# Seminar: redesigning a minibinder against a Streptomyces flavin reductase family protein

## The starting design and how it sits

Our target is a flavin reductase family protein from Streptomyces, possibly one domain of it. The structures and binding outcomes I describe are all output from a prediction model; none is a laboratory measurement.

Target sequence: MPLVESEDFRAALSRHPAGVVVVTAATPKRRTAVTVTSFTSASMNPPLVSFYVKGESSSFRPLMEAEFFGVNFLESGQQIIAERCARSGVDRFSPSAEWAAGPHRIPLLKGATVHLICSREQVVGLGDHHLVVGAVTETRVMKSGRPLIYCDRSYADIVDASIADHEFH

The binder is a minibinder of 87 residues, mostly helical.

Starting design: HLRTMTIDQLVFHFYQDIDDAAQDAIESGEKTIPEAVAEAMVESRRQLRERAGASEAEIEEIMRRLEKLAAAYLHRAANGEPDPNFQ

Predicted complex (target, then binder):
């Protein structure tokens, strides 16, 4: 039985809302940051999370070399940072004032709603992507804030259902 | 060990070297991204011959695939297009 075409697959999946995160890591050579919409929790015991990374991503080699990585949950006002960390050929850490060094020299995004510090536990090749599994060693929940969302190939934020009814959506 | 890698593994390995060279150029500003990529392509051919022991036919095939990947990278970088990981 034939599989769906790539364009139909992408169109269907784009309708699924996803939280926007930036995955960060550091090796002795460099720091890396990559915007991801595939982040999810995977297990409570042990506390595991996962995301996908493509081998052609500039972040792939540093993520495979680093023993630890950070997950930065973006706040609704951080769309520009999400766009930068998704772009090829730019310095994703400019301006440097947006970032602080965390455990294991992991870059942590200031203003993110949550930081997770993870040890990389497993990598599994799945089609044209690699599933990266991390064990969460530390959580840092910052102040409250609305999450940055990606849906219909656009950045958005959430609204309370009661508020949405009178805001004409 | 490069001598034990398949052709697919060698293409993947050397594409990552090319990408590393591009990241070095972005961070330093000492050369352009196209200059860094071109230099890394030359070095990749040398290492395929000297360290991987690839035949000339294998080198030609690997370099052809690397040229396509490098061209795609240069296009994305020049046009501010997304990292392949972002879909």
């Amino acid at each position: 039985m034939p599989l769906v075409e790539s364009e139909d697959f992408r169109a269907a999946l784009s309708r699924h809302p996803a939280g926007v995160v930036v995955v960060t890591a550091a090796t002795p050579k460099r720091r890396t940051a990559v915007t991801v919409t595939s982040f999810t929790s995977a297990s409570m015991n042990p506390p595991l999370v996962s995301f996908y990374v493509k081998g052609e991503s500039s972040s792939f080699r540093p993520l495979m070399e680093a023993e630890f990585f950070g997950v930065n949950f973006l706040e609704s006002g951080q769309q520009i940072i999400a766009e930068r960390c998704a772009r090829s050929g730019v310095d994703r850490f400019s301006p440097s004032a947006e970032w602080a060094a965390g455990p294991h020299r992991i870059p942590l995004l200031k203003g993110a709603t949550v930081h997770l510090i993870c040890s990389r536990e497993q990598v599994v090749g799945l089609g044209d992507h690699h599933l990266v599994v991390g064990a969460v060693t530390e959580t840092r929940v910052m102040k409250s804030g609305r999450p940055l969302i990606y849906c219909d190939r656009s950045y958005a934020d959430i609204v309370d259902a009661s508020i949405a009814d009178h805001e004409f959506h | 060990h490069l001598r034990t890698m398949t052709i697919d593994q060698l293409v993947f390995h050397f594409y990552q070297d090319i990408d590393d060279a591009a990241q070095d150029a972005i961070e330093s500003g000492e050369k352009t991204i196209p200059e860094a990529v071109a230099e890394a392509m030359v070095e990749s051919r040398r290492q395929l011959r000297e360290r991987a022991g690839a035949s000339e036919a294998e080198i030609e095939e690997i370099m052809r695939r690397l040229e396509k990947l490098a061209a795609a990278y240069l296009h994305r970088a020049a046009n501010g297009e997304p990292d392949p990981n972002f879909q």

In the model, helix 1 does much of the work. Its acids D17, D20, D24 and E27 face the target's basic residues K29, R30 and R61. Nearby, D19 and Q23 hydrogen-bond to the target's S58, F12 and Y15 pack around G55, E56 and F60, and I26 joins I33 of helix 2 against G89. A loop near the binder's end, residues 80 to 86, covers a second patch that includes T35, A86 and Y150.

Each variant is compared with the parent sequence, the best design so far. A variant predicted to be better becomes the new parent.

## D20G and E81L

We begin with two acids. In the parent sequence, D20 forms salt bridges with the target's R30 and R61, and its backbone hydrogen-bonds to R30. E81, in the loop, pairs backbone to backbone with S88. What happens when D20 becomes glycine and E81 becomes leucine?

Together, D20G and E81L are predicted to weaken binding to the target, so the parent stays. G20 hardly reaches R30, while L81 keeps its backbone pairing. The likely reason is the lost negative charge opposite two arginines, though E81L is not tested alone.

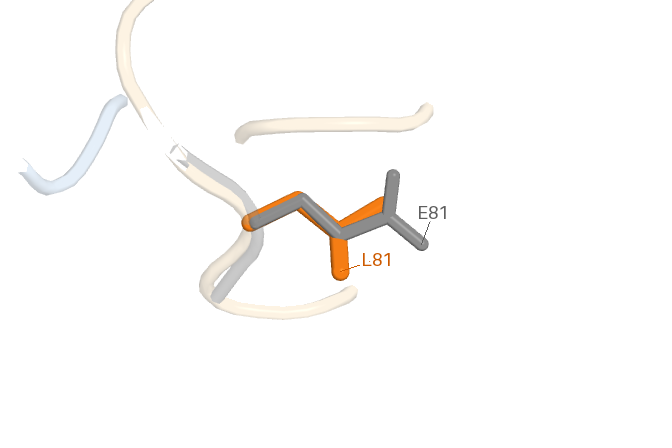
Close-up of E81L, with the old side chain in gray and the new one in orange; no target residue is close enough to be drawn. Only one of the repeated predictions is pictured each time, with dashes for its possible hydrogen bonds; the description keeps to bonds found in a majority of the models.

## D19S and I26T

Next, D19 hydrogen-bonds to the target's S58, through both its side chain and its backbone, and packs against it. I26 packs on G89, V90 and D91. The mutations are D19S and I26T.

The pair leaves the binder's predicted hold on the target looser than the parent's. S19 has little contact with S58, and T26 keeps V90 and D91 but loses G89. Both new side chains are smaller, which probably costs contact; the two effects can't be separated.

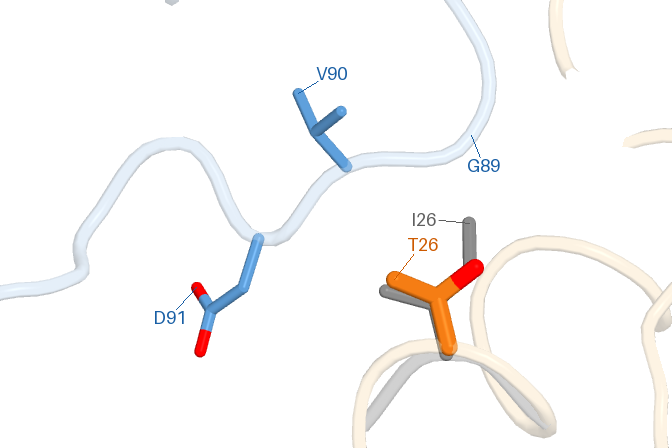
Close-up of I26T with the target's G89, V90 and D91.

## Q23M and G80A

Q23 packs on the target's R30 and hydrogen-bonds to S58. G80 offers a backbone hydrogen bond to R87. Here we make Q23M and G80A.

Once both are made, the binder is predicted to grip the target more loosely than the parent does. M23 packs on S58 without a hydrogen bond, and A80 all but loses R87. Methionine can't replace glutamine's polar contact, which may be part of the cost.

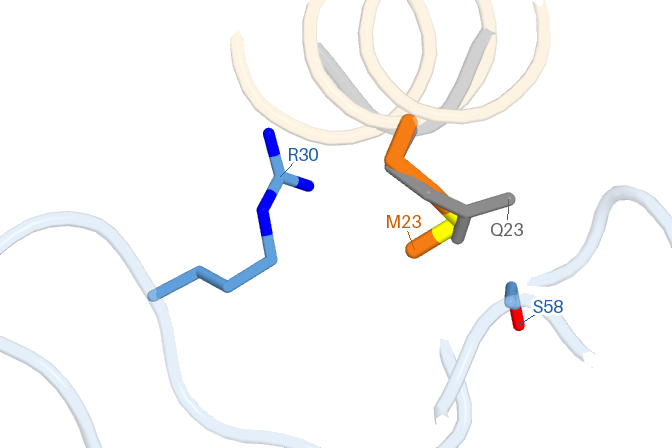
Close-up of Q23M with the target's R30 and S58.

## D20H and A77L

Back to D20, with its salt bridges to the target's R30 and R61. This time it becomes histidine, and A77 on helix 3, which only grazes S88 and G89, becomes leucine.

Under D20H and A77L, the predicted affinity drops sharply. The model no longer settles on a reliable placement, so there are no new contacts to interpret. Losing the acid's charge is a plausible cause, but the bulkier leucine could contribute too.

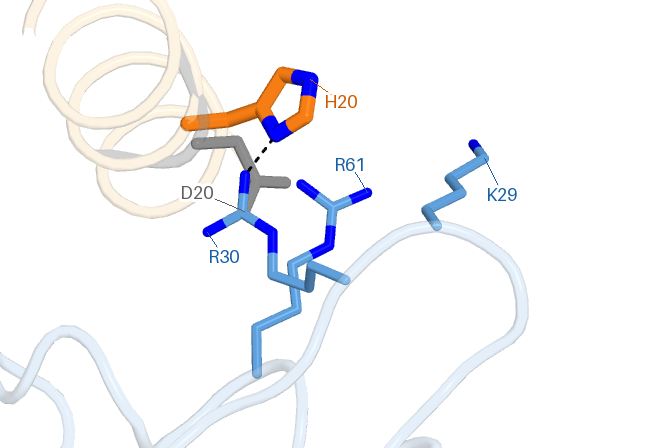
Close-up of D20H with the target's K29, R30 and R61.

## D19F and I26Q

Now the two positions from our second variant return with different side chains. D19 still bonds to the target's S58, and I26 still packs on G89, V90 and D91. The mutations are D19F and I26Q.

This pair is expected to weaken the complex severely. F19 packs on E56, S57 and S58 but makes no hydrogen bond; Q26 keeps only V90. Perhaps a greasy ring suits this polar stretch poorly, while a polar side chain replaces a greasy one at 26.

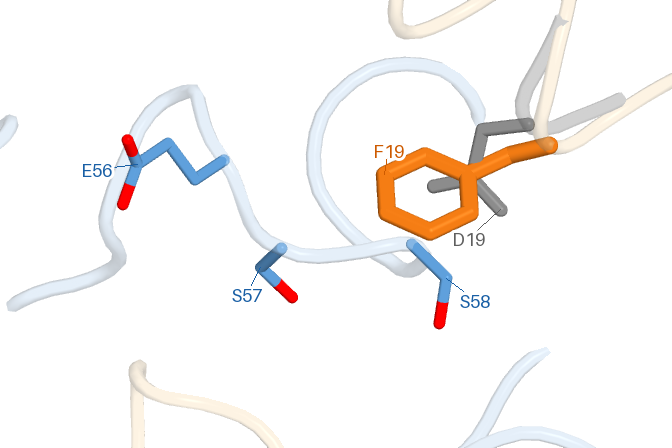
Close-up of D19F with the target's E56, S57 and S58.

## Q16E and E27D

Q16 packs on the target's R61, and E27 forms a salt bridge with R30. We make Q16E, adding a charge, and E27D, shortening an acid.

The verdict for this variant: an impaired binder, by prediction. Yet E16 gains a salt bridge with R61, and D27 keeps the one with R30. The listed contacts don't explain the loss, which is a useful warning: an extra salt bridge need not mean a better predicted complex.

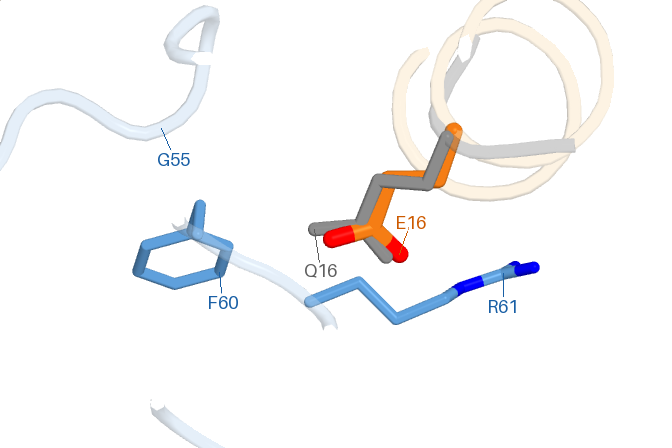
Close-up of Q16E with the target's G55, F60 and R61.

## D19R and N85Y

D19 again, with its S58 contacts, now becomes arginine. In the loop, N85 packs on the target's V34 and V53 and hydrogen-bonds to the backbone of K54; it becomes tyrosine.

D19R with N85Y is predicted to weaken binding to the target. R19 reaches the backbone of E56 and still packs on S58, but Y85 touches only K54. The larger tyrosine may fit the loop's site less well, although either mutation could be responsible.

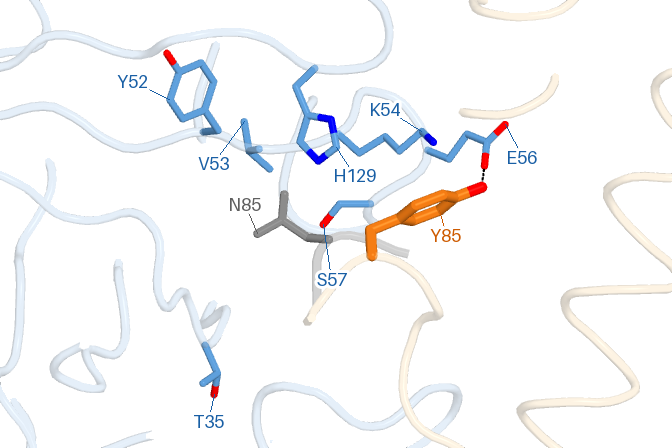
Close-up of N85Y with the target's T35, Y52, V53, K54, E56, S57 and H129.

## T6N and D19Q

One more change at D19, still bonded to the target's S58: it becomes glutamine. Alongside it, T6, which has no steady contact with the target, becomes asparagine.

T6N and D19Q leave the binder's predicted hold tighter than before. Both carry forward into a new parent sequence. Q19 hydrogen-bonds to the backbone of E56 and packs on S58, while N6 still touches nothing steadily. Glutamine probably helps by staying polar without carrying a charge beside E56, but T6N isn't ruled out as a contributor.

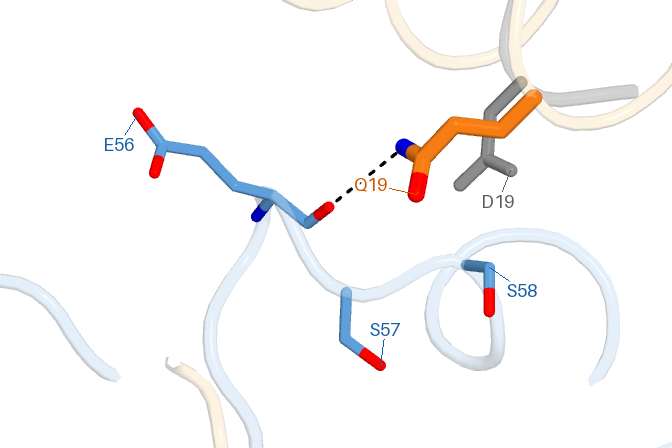
Close-up of D19Q with the target's E56, S57 and S58.

## H13Y and D83H

In this new parent, the backbone of H13 hydrogen-bonds to the target's R61. D83 forms a salt bridge with R92 and pairs through its backbone with A86. The mutations are H13Y and D83H.

Once they are made, the binder is predicted to grip the target about as tightly as the parent does, and the parent stays. Both backbone bonds survive. H83 gives up the salt bridge but packs on K54, E56 and S57, a trade that may balance out.

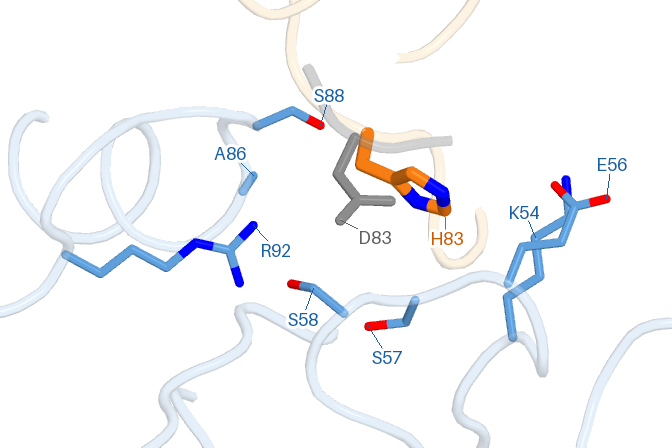
Close-up of D83H with the target's K54, E56, S57, S58, A86, S88 and R92.

## D24H and I33Q

D24 forms a salt bridge with the target's R30, and I33 packs on G89. We swap in D24H and I33Q.

Under this pair, the predicted affinity moves downward. H24 has no steady contact, and E27 loses its own salt bridge with R30. Q33 still packs on G89 and even adds a hydrogen bond to its backbone. The lost charge pairing is the likelier culprit, though I33Q isn't cleared.

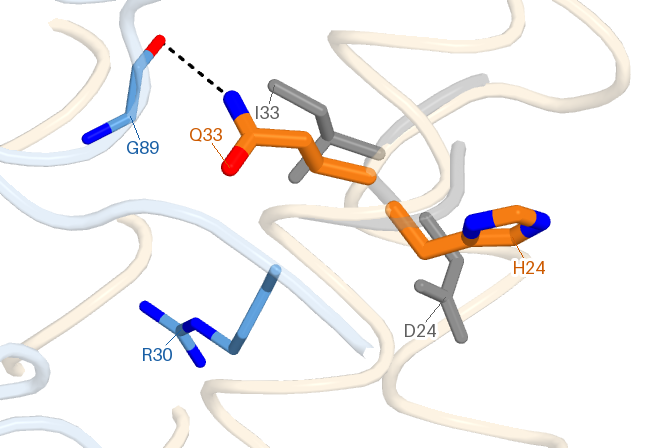
Close-up of I33Q and D24H with the target's R30 and G89.

## H13Y and Q16L

H13Y comes back, now beside Q16L. H13 still bonds to the target's R61 through its backbone. Q16 hydrogen-bonds to the backbones of G55 and S57 and packs on R61.

The two mutations are expected to weaken the complex with the target. Y13 loses most of its contact with R61, and L16 packs on F60 and R61 without hydrogen bonds. Leucine has no polar group to offer those backbones, which probably matters.

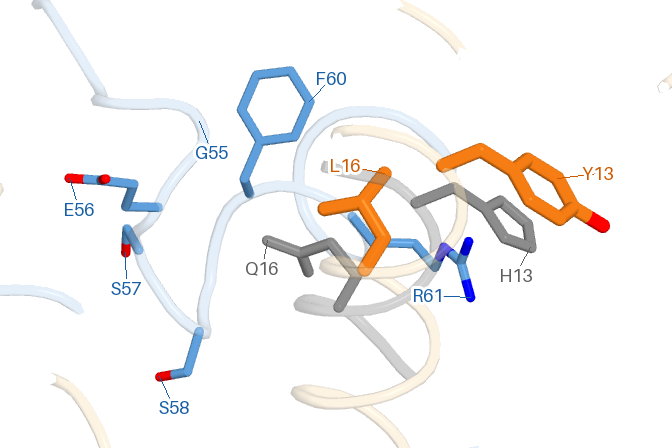
Close-up of Q16L and H13Y with the target's G55, E56, S57, S58, F60 and R61.

## F12Y and F86R

F12 packs on the target's G55 and F60; F86, in the loop, packs on T35, T37, A86 and Y150. They become tyrosine and arginine.

The verdict here: an equivalent binder, by prediction, and no change of parent. Y12 packs on and hydrogen-bonds to E56. R86 keeps T35 and A86 and hydrogen-bonds to Y155. New polar contacts may offset the lost packing at both sites.

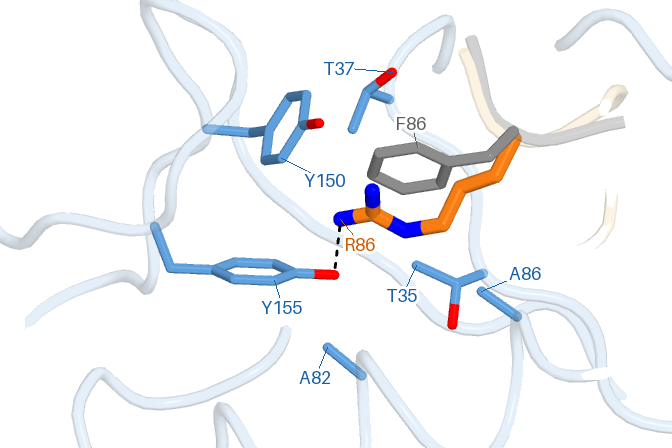
Close-up of F86R with the target's T35, T37, A82, A86, Y150 and Y155.

## Y15I and Y73R

Y15 packs on the target's E56. Y73, on helix 3, packs on S88 and hydrogen-bonds to the backbone of G89. The mutations are Y15I and Y73R.

Together they are predicted to weaken binding drastically. I15 makes no steady contact, while R73 forms a salt bridge with E56, and the whole binder shifts. The new charge pair evidently doesn't compensate in the model; losing two aromatic side chains may be why.

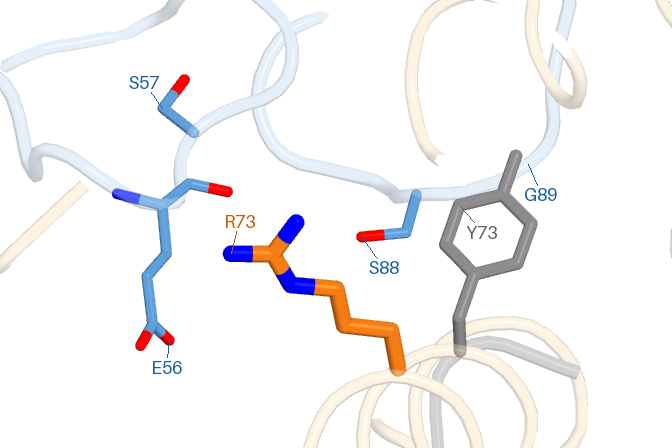
Close-up of Y73R with the target's E56, S57, S88 and G89.

## F12L and Y15F

Now both helix 1 aromatics change at once. F12, against the target's G55 and F60, becomes leucine; Y15, against E56, becomes phenylalanine.

With F12L and Y15F, the binder's predicted hold is tighter than the parent's, so both join the parent sequence. L12 and F15 each pack on E56. That contact list doesn't account for the gain, and we can't say which mutation brings it.

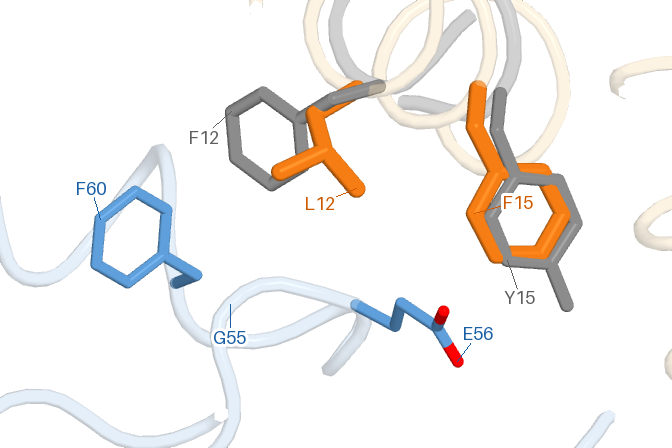
Close-up of F12L and Y15F with the target's G55, E56 and F60.

## D17Y and A77N

Finally, D17 has a salt bridge with the target's R61, and A77 lightly touches R87, S88 and G89. They become tyrosine and asparagine.

Once these are made, the binder is predicted to grip the target far more loosely than the parent does. Y17 has no steady contact, N77 packs on G89, and D20 loses both its bonds to R30 and R61 except for a salt bridge with R30. Removing D17's charge opposite R61 is a likely cause, with A77N still a suspect.

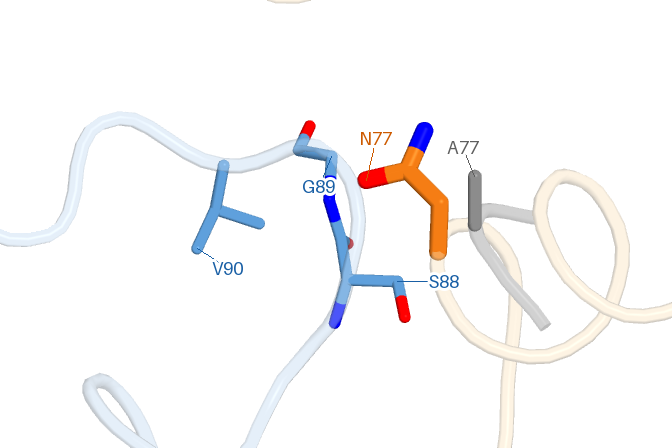
Close-up of A77N with the target's S88, G89 and V90.

## The final design

The best design is therefore the parent with T6N, F12L, Y15F and D19Q, predicted to bind far better than the start.

Final design: HLRTMNIDQLVLHFFQDIQDAAQDAIESGEKTIPEAVAEAMVESRRQLRERAGASEAEIEEIMRRLEKLAAAYLHRAANGEPDPNFQ

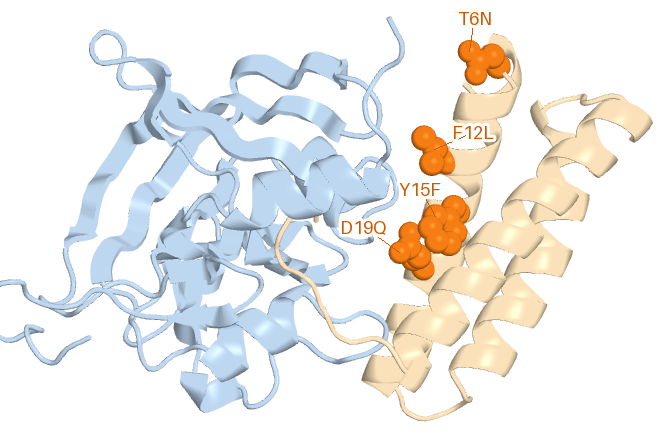
The whole final complex, with the target pale blue, the binder pale orange and the side chains that differ from the start shown as orange spheres.

## What this target wants from a binder

The predictions favor an acidic face on helix 1. Keep D17, D20 and D24 opposite the target's K29, R30 and R61: every replacement tried there does worse, though always with a partner mutation. E27 belongs to the same face, but its shortening to aspartate is never isolated.

At position 19, beside E56 and S58, glutamine does best; serine, phenylalanine and arginine all fall short in their pairs. Position 16 favors glutamine over a charged or greasy substitute. At 12 and 15, leucine and phenylalanine are the favored pair, while isoleucine at 15 appears in a much weaker variant.

Against G89, keep greasy isoleucine at 26 and 33, with the caution that neither is tested alone. Keep Y73 on helix 3 and the small A77 beside it. The end loop is more forgiving: D83H and F86R each sit in variants that hold steady, whereas G80A and N85Y sit in weaker ones.

Above all, avoid stripping acids from helix 1, and don't count contacts alone: Q16E gains a salt bridge in a variant predicted to be worse. Whether any of these designs really binds remains unknown.